Designing a minibinder against the phosphocarrier protein NPr

The surface our binder covers is a mostly helical face of NPr, a phosphocarrier protein from Alphaproteobacteria. One side of this face is hydrophobic, built from methionine, leucine and isoleucine. On the other, basic and acidic side chains stand around small nonpolar ones.

Here is the target: MTDTVTRQIEIVNEKGLHARAAAKLVEVVEGFDAQAEVSQDGQTTGADSIMGLLMLAASRGTTIDVRAWGPDAEALADAVSALVADRFGEDM

And here is the starting design, a minibinder of 70 residues: SLSVRERVLLDKPIFLMLVKIIPEQFAEEERKNLSGGEREEVQRDKRLAERQIEEKRQEVQRKMKAVFGQ

The predicted pose of the binder on its target:
């Protein structure tokens, strides 16, 4: 019951993990029966915290690590990967 | 806005995030010439951020009460 799903995800949108992108990530996470943490450069935060995500300062071209667990962990990890690949819904 | 006591309990990066960085980033988004649907999405994202800012404010207030007896 301690298995986790992990993904390494490259940030591809121009503004990176800014306030609105962080809000969209939190909204996605809240939609699943699972939890996740996001890490970069030795810093880790819960994926449910806009402020924590912003403190990572993840910029375009860098990689975040997402670690998810819970009943929906695989679906959550897939949804986060898709959101980031979609540039958080931004044109650039 | 945060009181002086709340500033004492928050480190400076968190305080700056709450009072300046997050509000300014949403203000930039709100200034764009957006469709009605896009504007609604910006407001939804902003409401989530405002909820978390308010939750943090309440947490700080509870910590101040526990530390200072108020």
């Amino acid at each position: 019951m301690t298995d986790t799903v992990t993904r390494q995800i490259e940030i591809v949108n121009e503004k990176g993990l800014h306030a609105r992108a962080a809000a969209k990530l939190v909204e996605v996470v809240e939609g699943f029966d699972a939890q996740a943490e996001v890490s970069q450069d030795g810093q880790t935060t819960g994926a449910d915290s806009i402020m924590g995500l912003l403190m990572l300062a993840a910029s375009r071209g860098t990689t975040i690590d997402v670690r998810a667990w819970g009943p929906d962990a695989e679906a959550l990890a897939d949804a986060v990967s898709a959101l980031v690949a979609d540039r958080f819904g931004e044109d650039m | 806005s945060l009181s002086v006591r709340e500033r004492v309990l928050l480190d400076k990066p968190i305080f700056l995030m709450l009072v300046k960085i997050i509000p300014e980033q949403f203000a930039e988004e709100e200034r764009k010439n957006l469709s009605g649907g896009e504007r609604e999405e910006v407001q939804r994202d902003k409401r989530l951020a405002e909820r978390q800012i308010e939750e943090k404010r309440q947490e700080v207030q509870r910590k101040m009460k526990a530390v200072f007896g108020q």

All the structures and binding changes we discuss are computed predictions, with nothing measured at the bench.

At the start, the binder's first helix lays Pro13, Met17, Leu18 and Ile22 over the target's Met51, Leu54 and Met55, then runs toward its Ala19, Lys15 and Arg20. The second helix follows the target from Arg20 to Glu30 and reaches across to its Ile50. Each trial makes a replacement in the best design so far, and only improvements are carried forward.

We begin in the first helix. Applied to the starting design, Q25L strongly disfavors predicted binding. The binder's Gln25 rests against the target's Ala19 and hydrogen-bonds to its backbone. Leucine keeps the contact but cannot make the bond, which suggests that a purely nonpolar side chain suits this spot poorly.

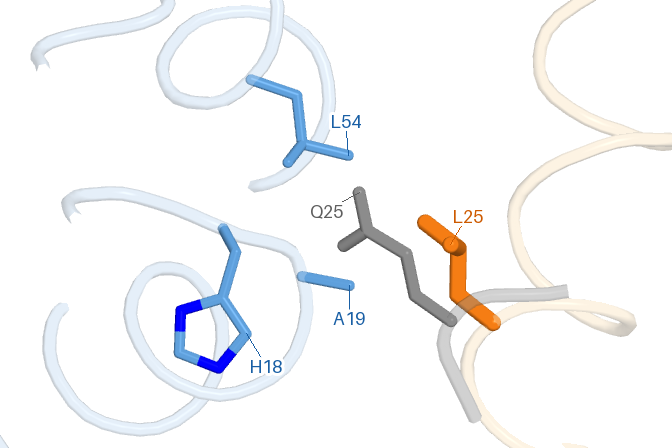
Q25L is shown with the old side chain in gray, the new one in orange, and the target's His18, Ala19 and Leu54 in blue. Here and below, any dashes link polar atoms that lie close in one sampled model; a bond that most other predictions lack is treated as absent in the text.

The prediction for E29G, a turn further along, is a setback. The binder's Glu29 forms salt bridges with the target's Lys15 and Arg20, whereas glycine only grazes Lys15. Losing those bridges probably outweighs any relief from removing an acid near the target's Glu90, and glycine may also loosen the helix.

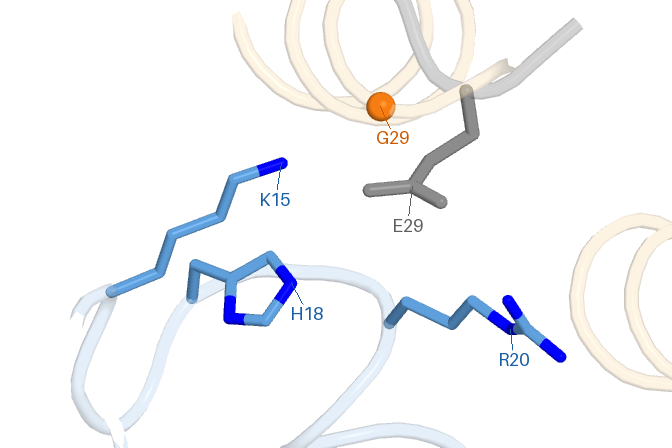
E29G is shown with the target's Lys15, His18 and Arg20.

What Q25N produces is much weaker predicted binding. Asparagine keeps glutamine's amide on a shorter side chain, and it retains both the contact with the target's Ala19 and the backbone hydrogen bond. The contacts do not explain the loss, but that bond alone is evidently not enough.

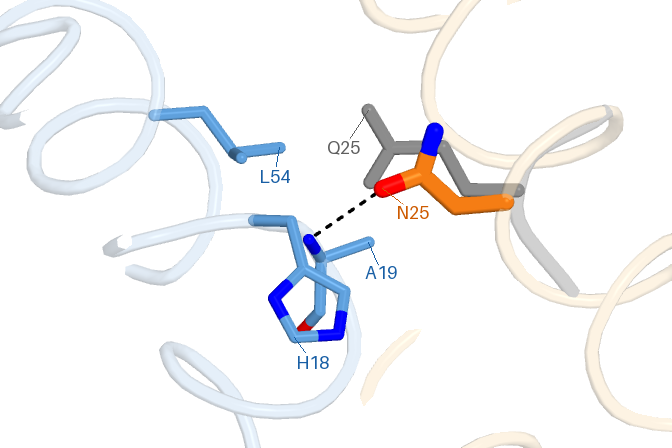
Q25N appears beside the target's His18, Ala19 and Leu54.

In the second helix, R44W heavily disfavors binding in the model. The binder's Arg44 only brushes the target's Glu27, and tryptophan does the same. Placing a bulky ring where a positive charge sat near an acid may be costly, though the contacts show no clear difference.

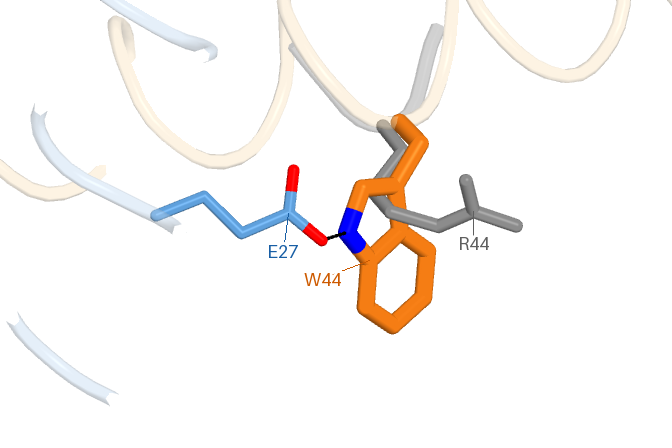
R44W is shown with the target's Glu27.

For R44A, the computed verdict is a setback. Alanine gives up even the faint contact with the target's Glu27. Since both a large and a small uncharged side chain fare worse, we can tentatively infer that arginine's charge is useful here.

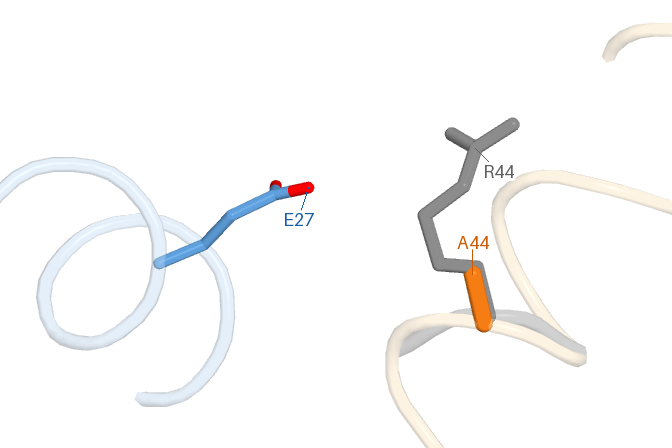
R44A is drawn with the target's Glu27.

What D45L gives us is tighter predicted binding. The binder's Asp45 forms salt bridges with the target's Arg20 and Lys24, but also sits close to the like charge of its Glu27. Leucine surrenders the bridges and settles against the target's Ala23, Lys24 and Glu27. It probably gains by removing repulsion and covering the alanine and the carbon stems of its charged neighbors. Nearby, the binder's Arg44 comes to rest on Glu27, while its Val42 loses contact with Arg20 and its Leu48 with Ala23. We carry D45L forward.

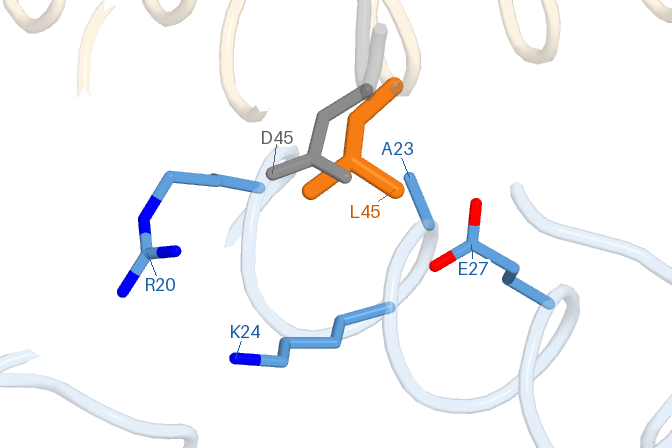
D45L is shown among the target's Arg20, Ala23, Lys24 and Glu27.

Applied to this new best design so far, A49L strongly disfavors predicted binding. The binder's Ala49, in the second helix, scarcely reaches the target's Ile50. Leucine makes fuller contact, as does the neighboring Leu48, but the binder's Leu18 comes away from the target's Leu54. Extra bulk here may disturb how the helices sit.

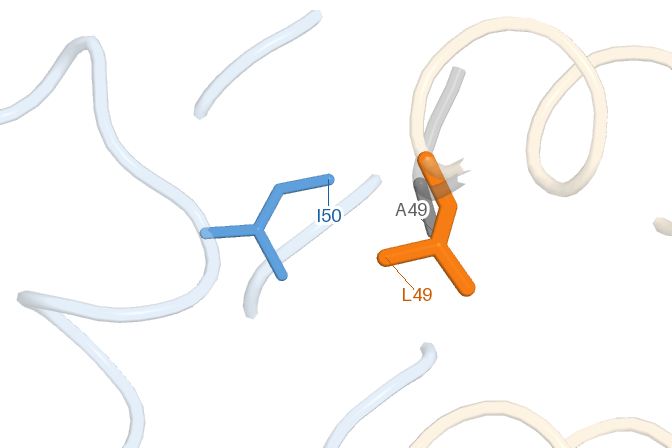
A49L appears beside the target's Ile50.

Back in the first helix, F15I amounts to a neutral change in the prediction. The binder's Phe15 lies against the target's Met51, which isoleucine hardly reaches. Other contacts may compensate, since the binder's Ile22 and Ile53 both pick up Met51, and Ile22 also meets the target's Ala19. We keep phenylalanine.

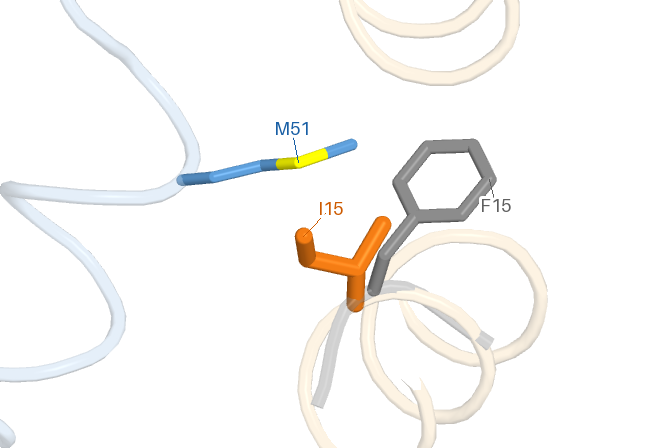
F15I is shown with the target's Met51.

What E29Y produces is far weaker computed binding. Tyrosine lacks the charge that pairs the binder's Glu29 with the target's Lys15 and Arg20. This variant cannot be placed reliably on the target, so its contacts are unknown, but the result agrees with glycine's in pointing to a need for the acid.

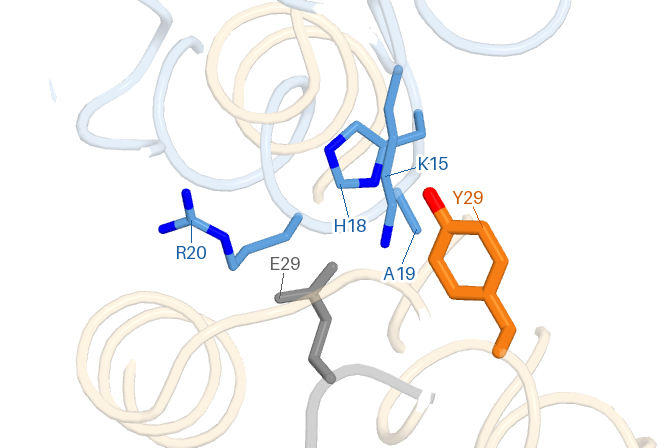
E29Y is laid onto the earlier design's pose, with the target's Lys15, His18, Ala19 and Arg20.

Made in the loop between the binder's helices, N33E is predicted to be binding-neutral. Neither asparagine nor glutamate keeps a lasting contact with the target, so the added charge has no obvious partner.

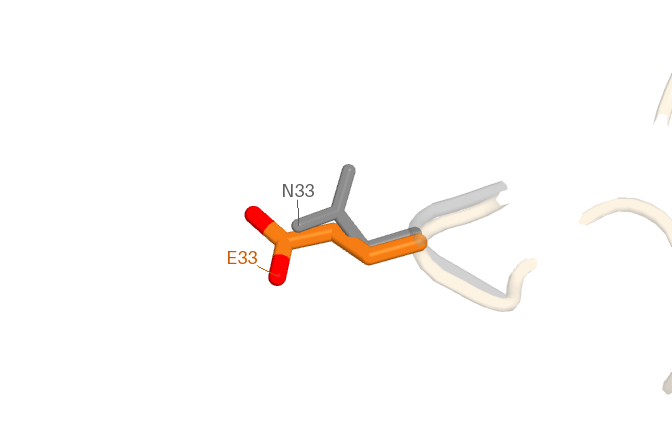
N33E is shown with no target residue close enough to draw.

The prediction for P23Y is an improvement. Neither proline nor tyrosine at this first-helix position holds any steady contact with the target. Elsewhere, the binder's Ile14, Leu18 and Arg44 lose their packing against the target's Met55, Leu54 and Glu27, respectively, so contacts do not account for the gain. Proline lacks the backbone hydrogen that helical bonding uses, and replacing it may steady the helix carrying the binder's Gln25 and Glu29. We carry P23Y forward alongside D45L.

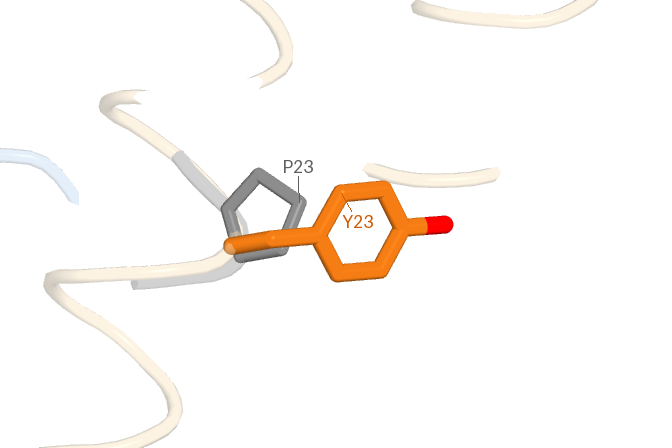
P23Y is shown, with no target residue near enough to appear.

What L45F yields is essentially unaltered predicted binding. Phenylalanine keeps leucine's contacts with the target's Ala23, Lys24 and Glu27 and adds Arg20. The binder's Leu48 gains the target's Ile50, while its Glu29 loses both the bridge to Lys15 and the unfavorable approach to Glu90. Either hydrophobic side chain seems to serve, and leucine stays.

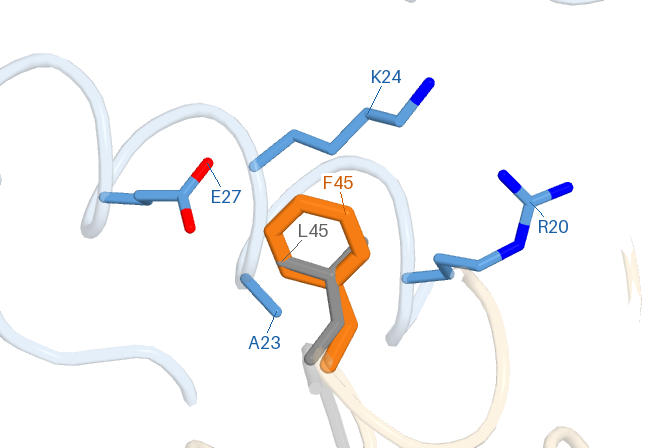
L45F is drawn among the target's Arg20, Ala23, Lys24 and Glu27.

Applied to the best design so far, K12Y is binding-neutral in the model. This position in the binder's first helix makes no persistent contact with the target as either lysine or tyrosine.

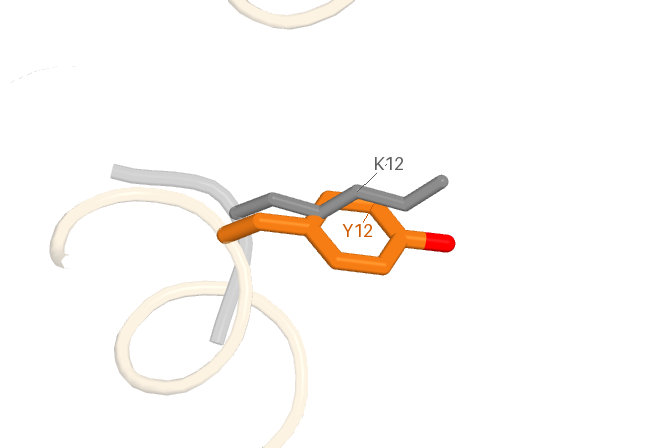
K12Y appears with no target residue within drawing range.

For N33D, the computed result is a neutral change. Aspartate, like asparagine and glutamate before it, finds no stable partner on the target from this binder loop.

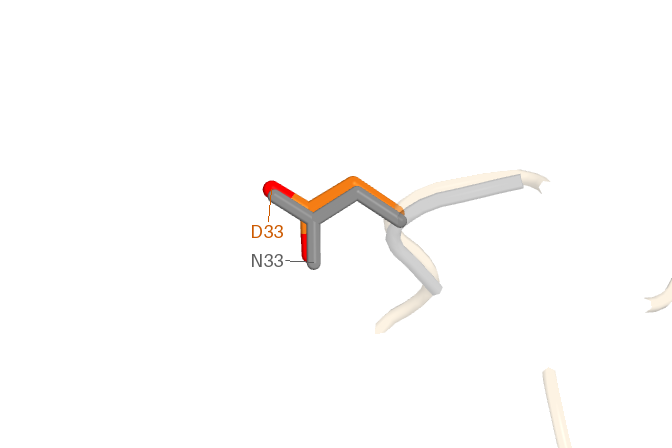
N33D is shown without target residues, as none lies close enough.

What A49F brings is much weaker predicted binding. Phenylalanine presses against the target's Ile50, which alanine only skims. The binder's Ile22, Glu41 and Leu48 also gain packing against the target's Ala19, Lys24 and Ile50, respectively. As with leucine, added contact accompanies a poorer design, perhaps because the helix needs a small residue here to seat properly.

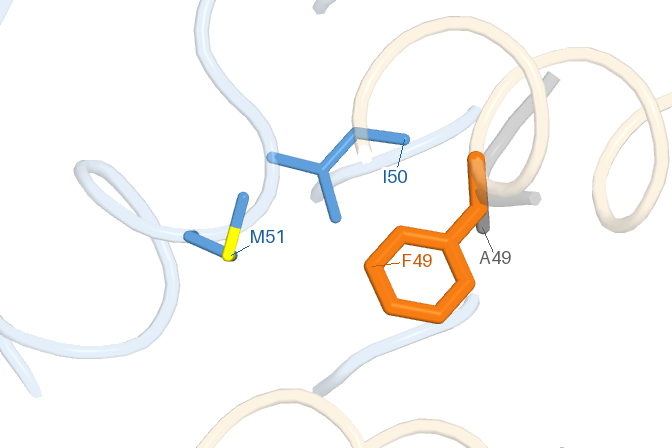
A49F is shown beside the target's Ile50 and Met51.

One position earlier, L48I is neutral for modelled binding. The binder's Leu48 lies against the target's Val26 and Glu27, and isoleucine keeps only Glu27. The Val26 contact appears dispensable, at least with a similar hydrophobic side chain in place.

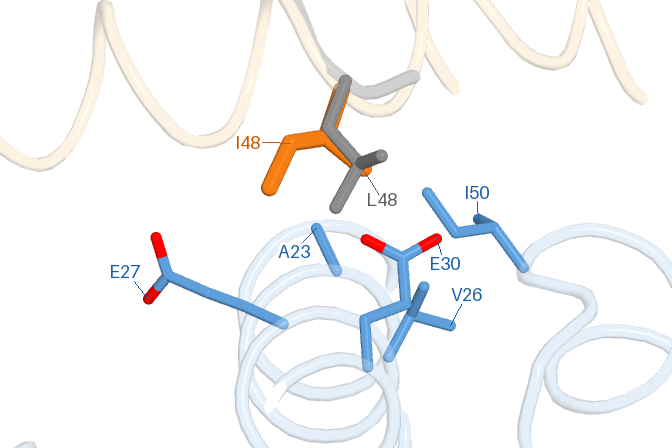
L48I is drawn with the target's Ala23, Val26, Glu27, Glu30 and Ile50.

The prediction for L18M, in the first helix, is little change. The binder's Leu18 covers the target's Met51 and Met55, and the longer, more flexible methionine reaches Leu54 as well. Both seem to suit this greasy patch, and we keep leucine.

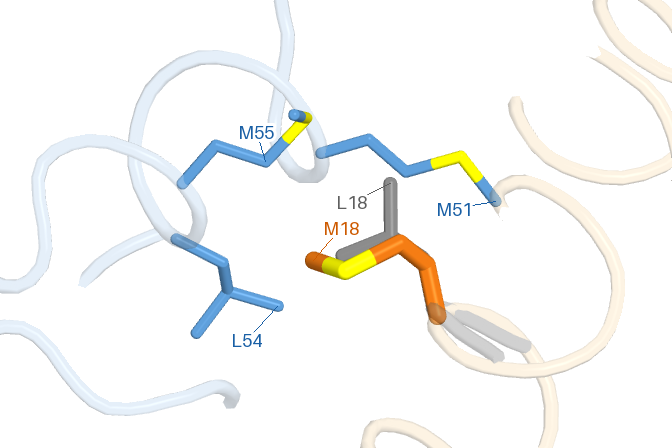
L18M appears with the target's Met51, Leu54 and Met55.

What Q25D produces is about the same predicted binding. Glutamine's hydrogen bond to the backbone of the target's Ala19 disappears. Aspartate instead forms a salt bridge with the target's Lys15, hydrogen-bonds to His18 and the backbone of Arg20, and nestles against His18 and Ala19. The binder's Ile22 also meets Ala19, and its Lys32 no longer sits near Lys15. Charge may let aspartate make up for its short reach where asparagine does not, although the two are tried in different backgrounds. Glutamine stays.

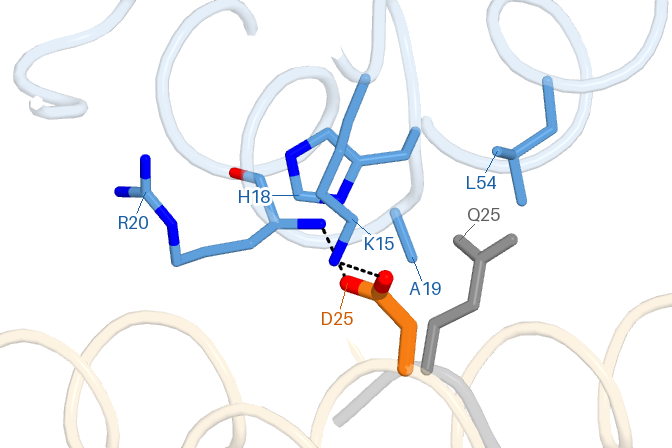
Q25D is shown with the target's Lys15, His18, Ala19, Arg20 and Leu54.

Applied to the second helix, E41V strongly disfavors predicted binding. The binder's Glu41 forms salt bridges with the target's Arg20 and Lys24, which valine cannot do. The variant's position on the target is too uncertain to read contacts from, so losing the bridges is a likely explanation only.

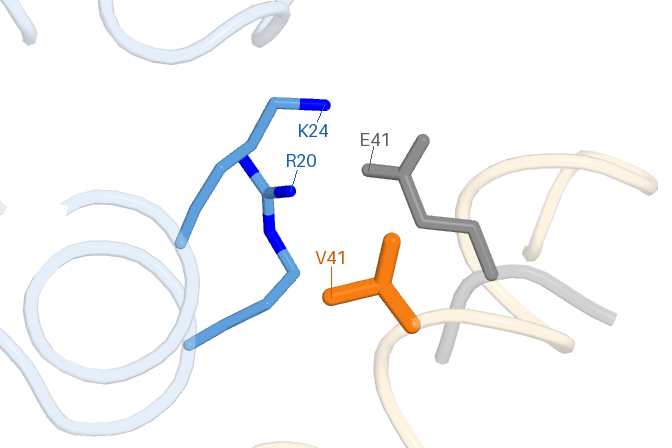
E41V is laid onto the earlier design's pose, with the target's Arg20 and Lys24.

The best design overall is therefore P23Y/D45L. It is predicted to bind far better than the start, and its interface is modelled with confidence.

Here is its sequence: SLSVRERVLLDKPIFLMLVKIIYEQFAEEERKNLSGGEREEVQRLKRLAERQIEEKRQEVQRKMKAVFGQ

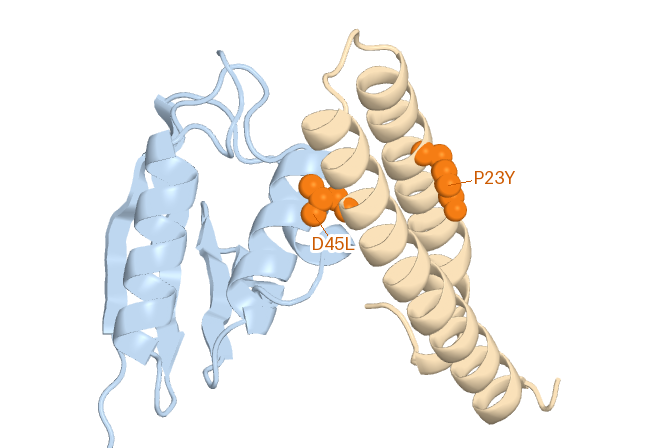
The whole final complex has the target in pale blue and the binder in pale orange, with the side chains changed by P23Y/D45L as orange spheres.

So what does this target want? The predictions favor glutamates at binder positions 29 and 41, facing the target's basic Lys15, Arg20 and Lys24. At binder position 45, where the target's Ala23 lies between basic and acidic residues, they favor leucine or phenylalanine. Binder position 25 does best with glutamine or aspartate near the target's Ala19. Arginine is preferred at 44, and in the final design it forms a salt bridge with the target's Glu27.

The favored design covers the target's Met51, Leu54 and Met55 with hydrophobic residues at binder positions 15, 18 and 22, with some freedom of shape at 15 and 18, as there is at 48 in the other helix. It also sets the binder's Phe26 against the target's Ala19 and Arg20, pairs its Arg51 with Glu30, and bonds its Gln52 to the backbone of Asp48 and Ile50, though no trial tests those positions. Away from the contact surface, tyrosine is favored over proline at binder position 23, while the replacements at 12 and 33 make little difference.

On the binder, the predictions argue against removing the acids at 29 and 41 or the arginine at 44, against leucine or asparagine at 25, and against a bulky side chain in place of Ala49, even one that touches more of the target.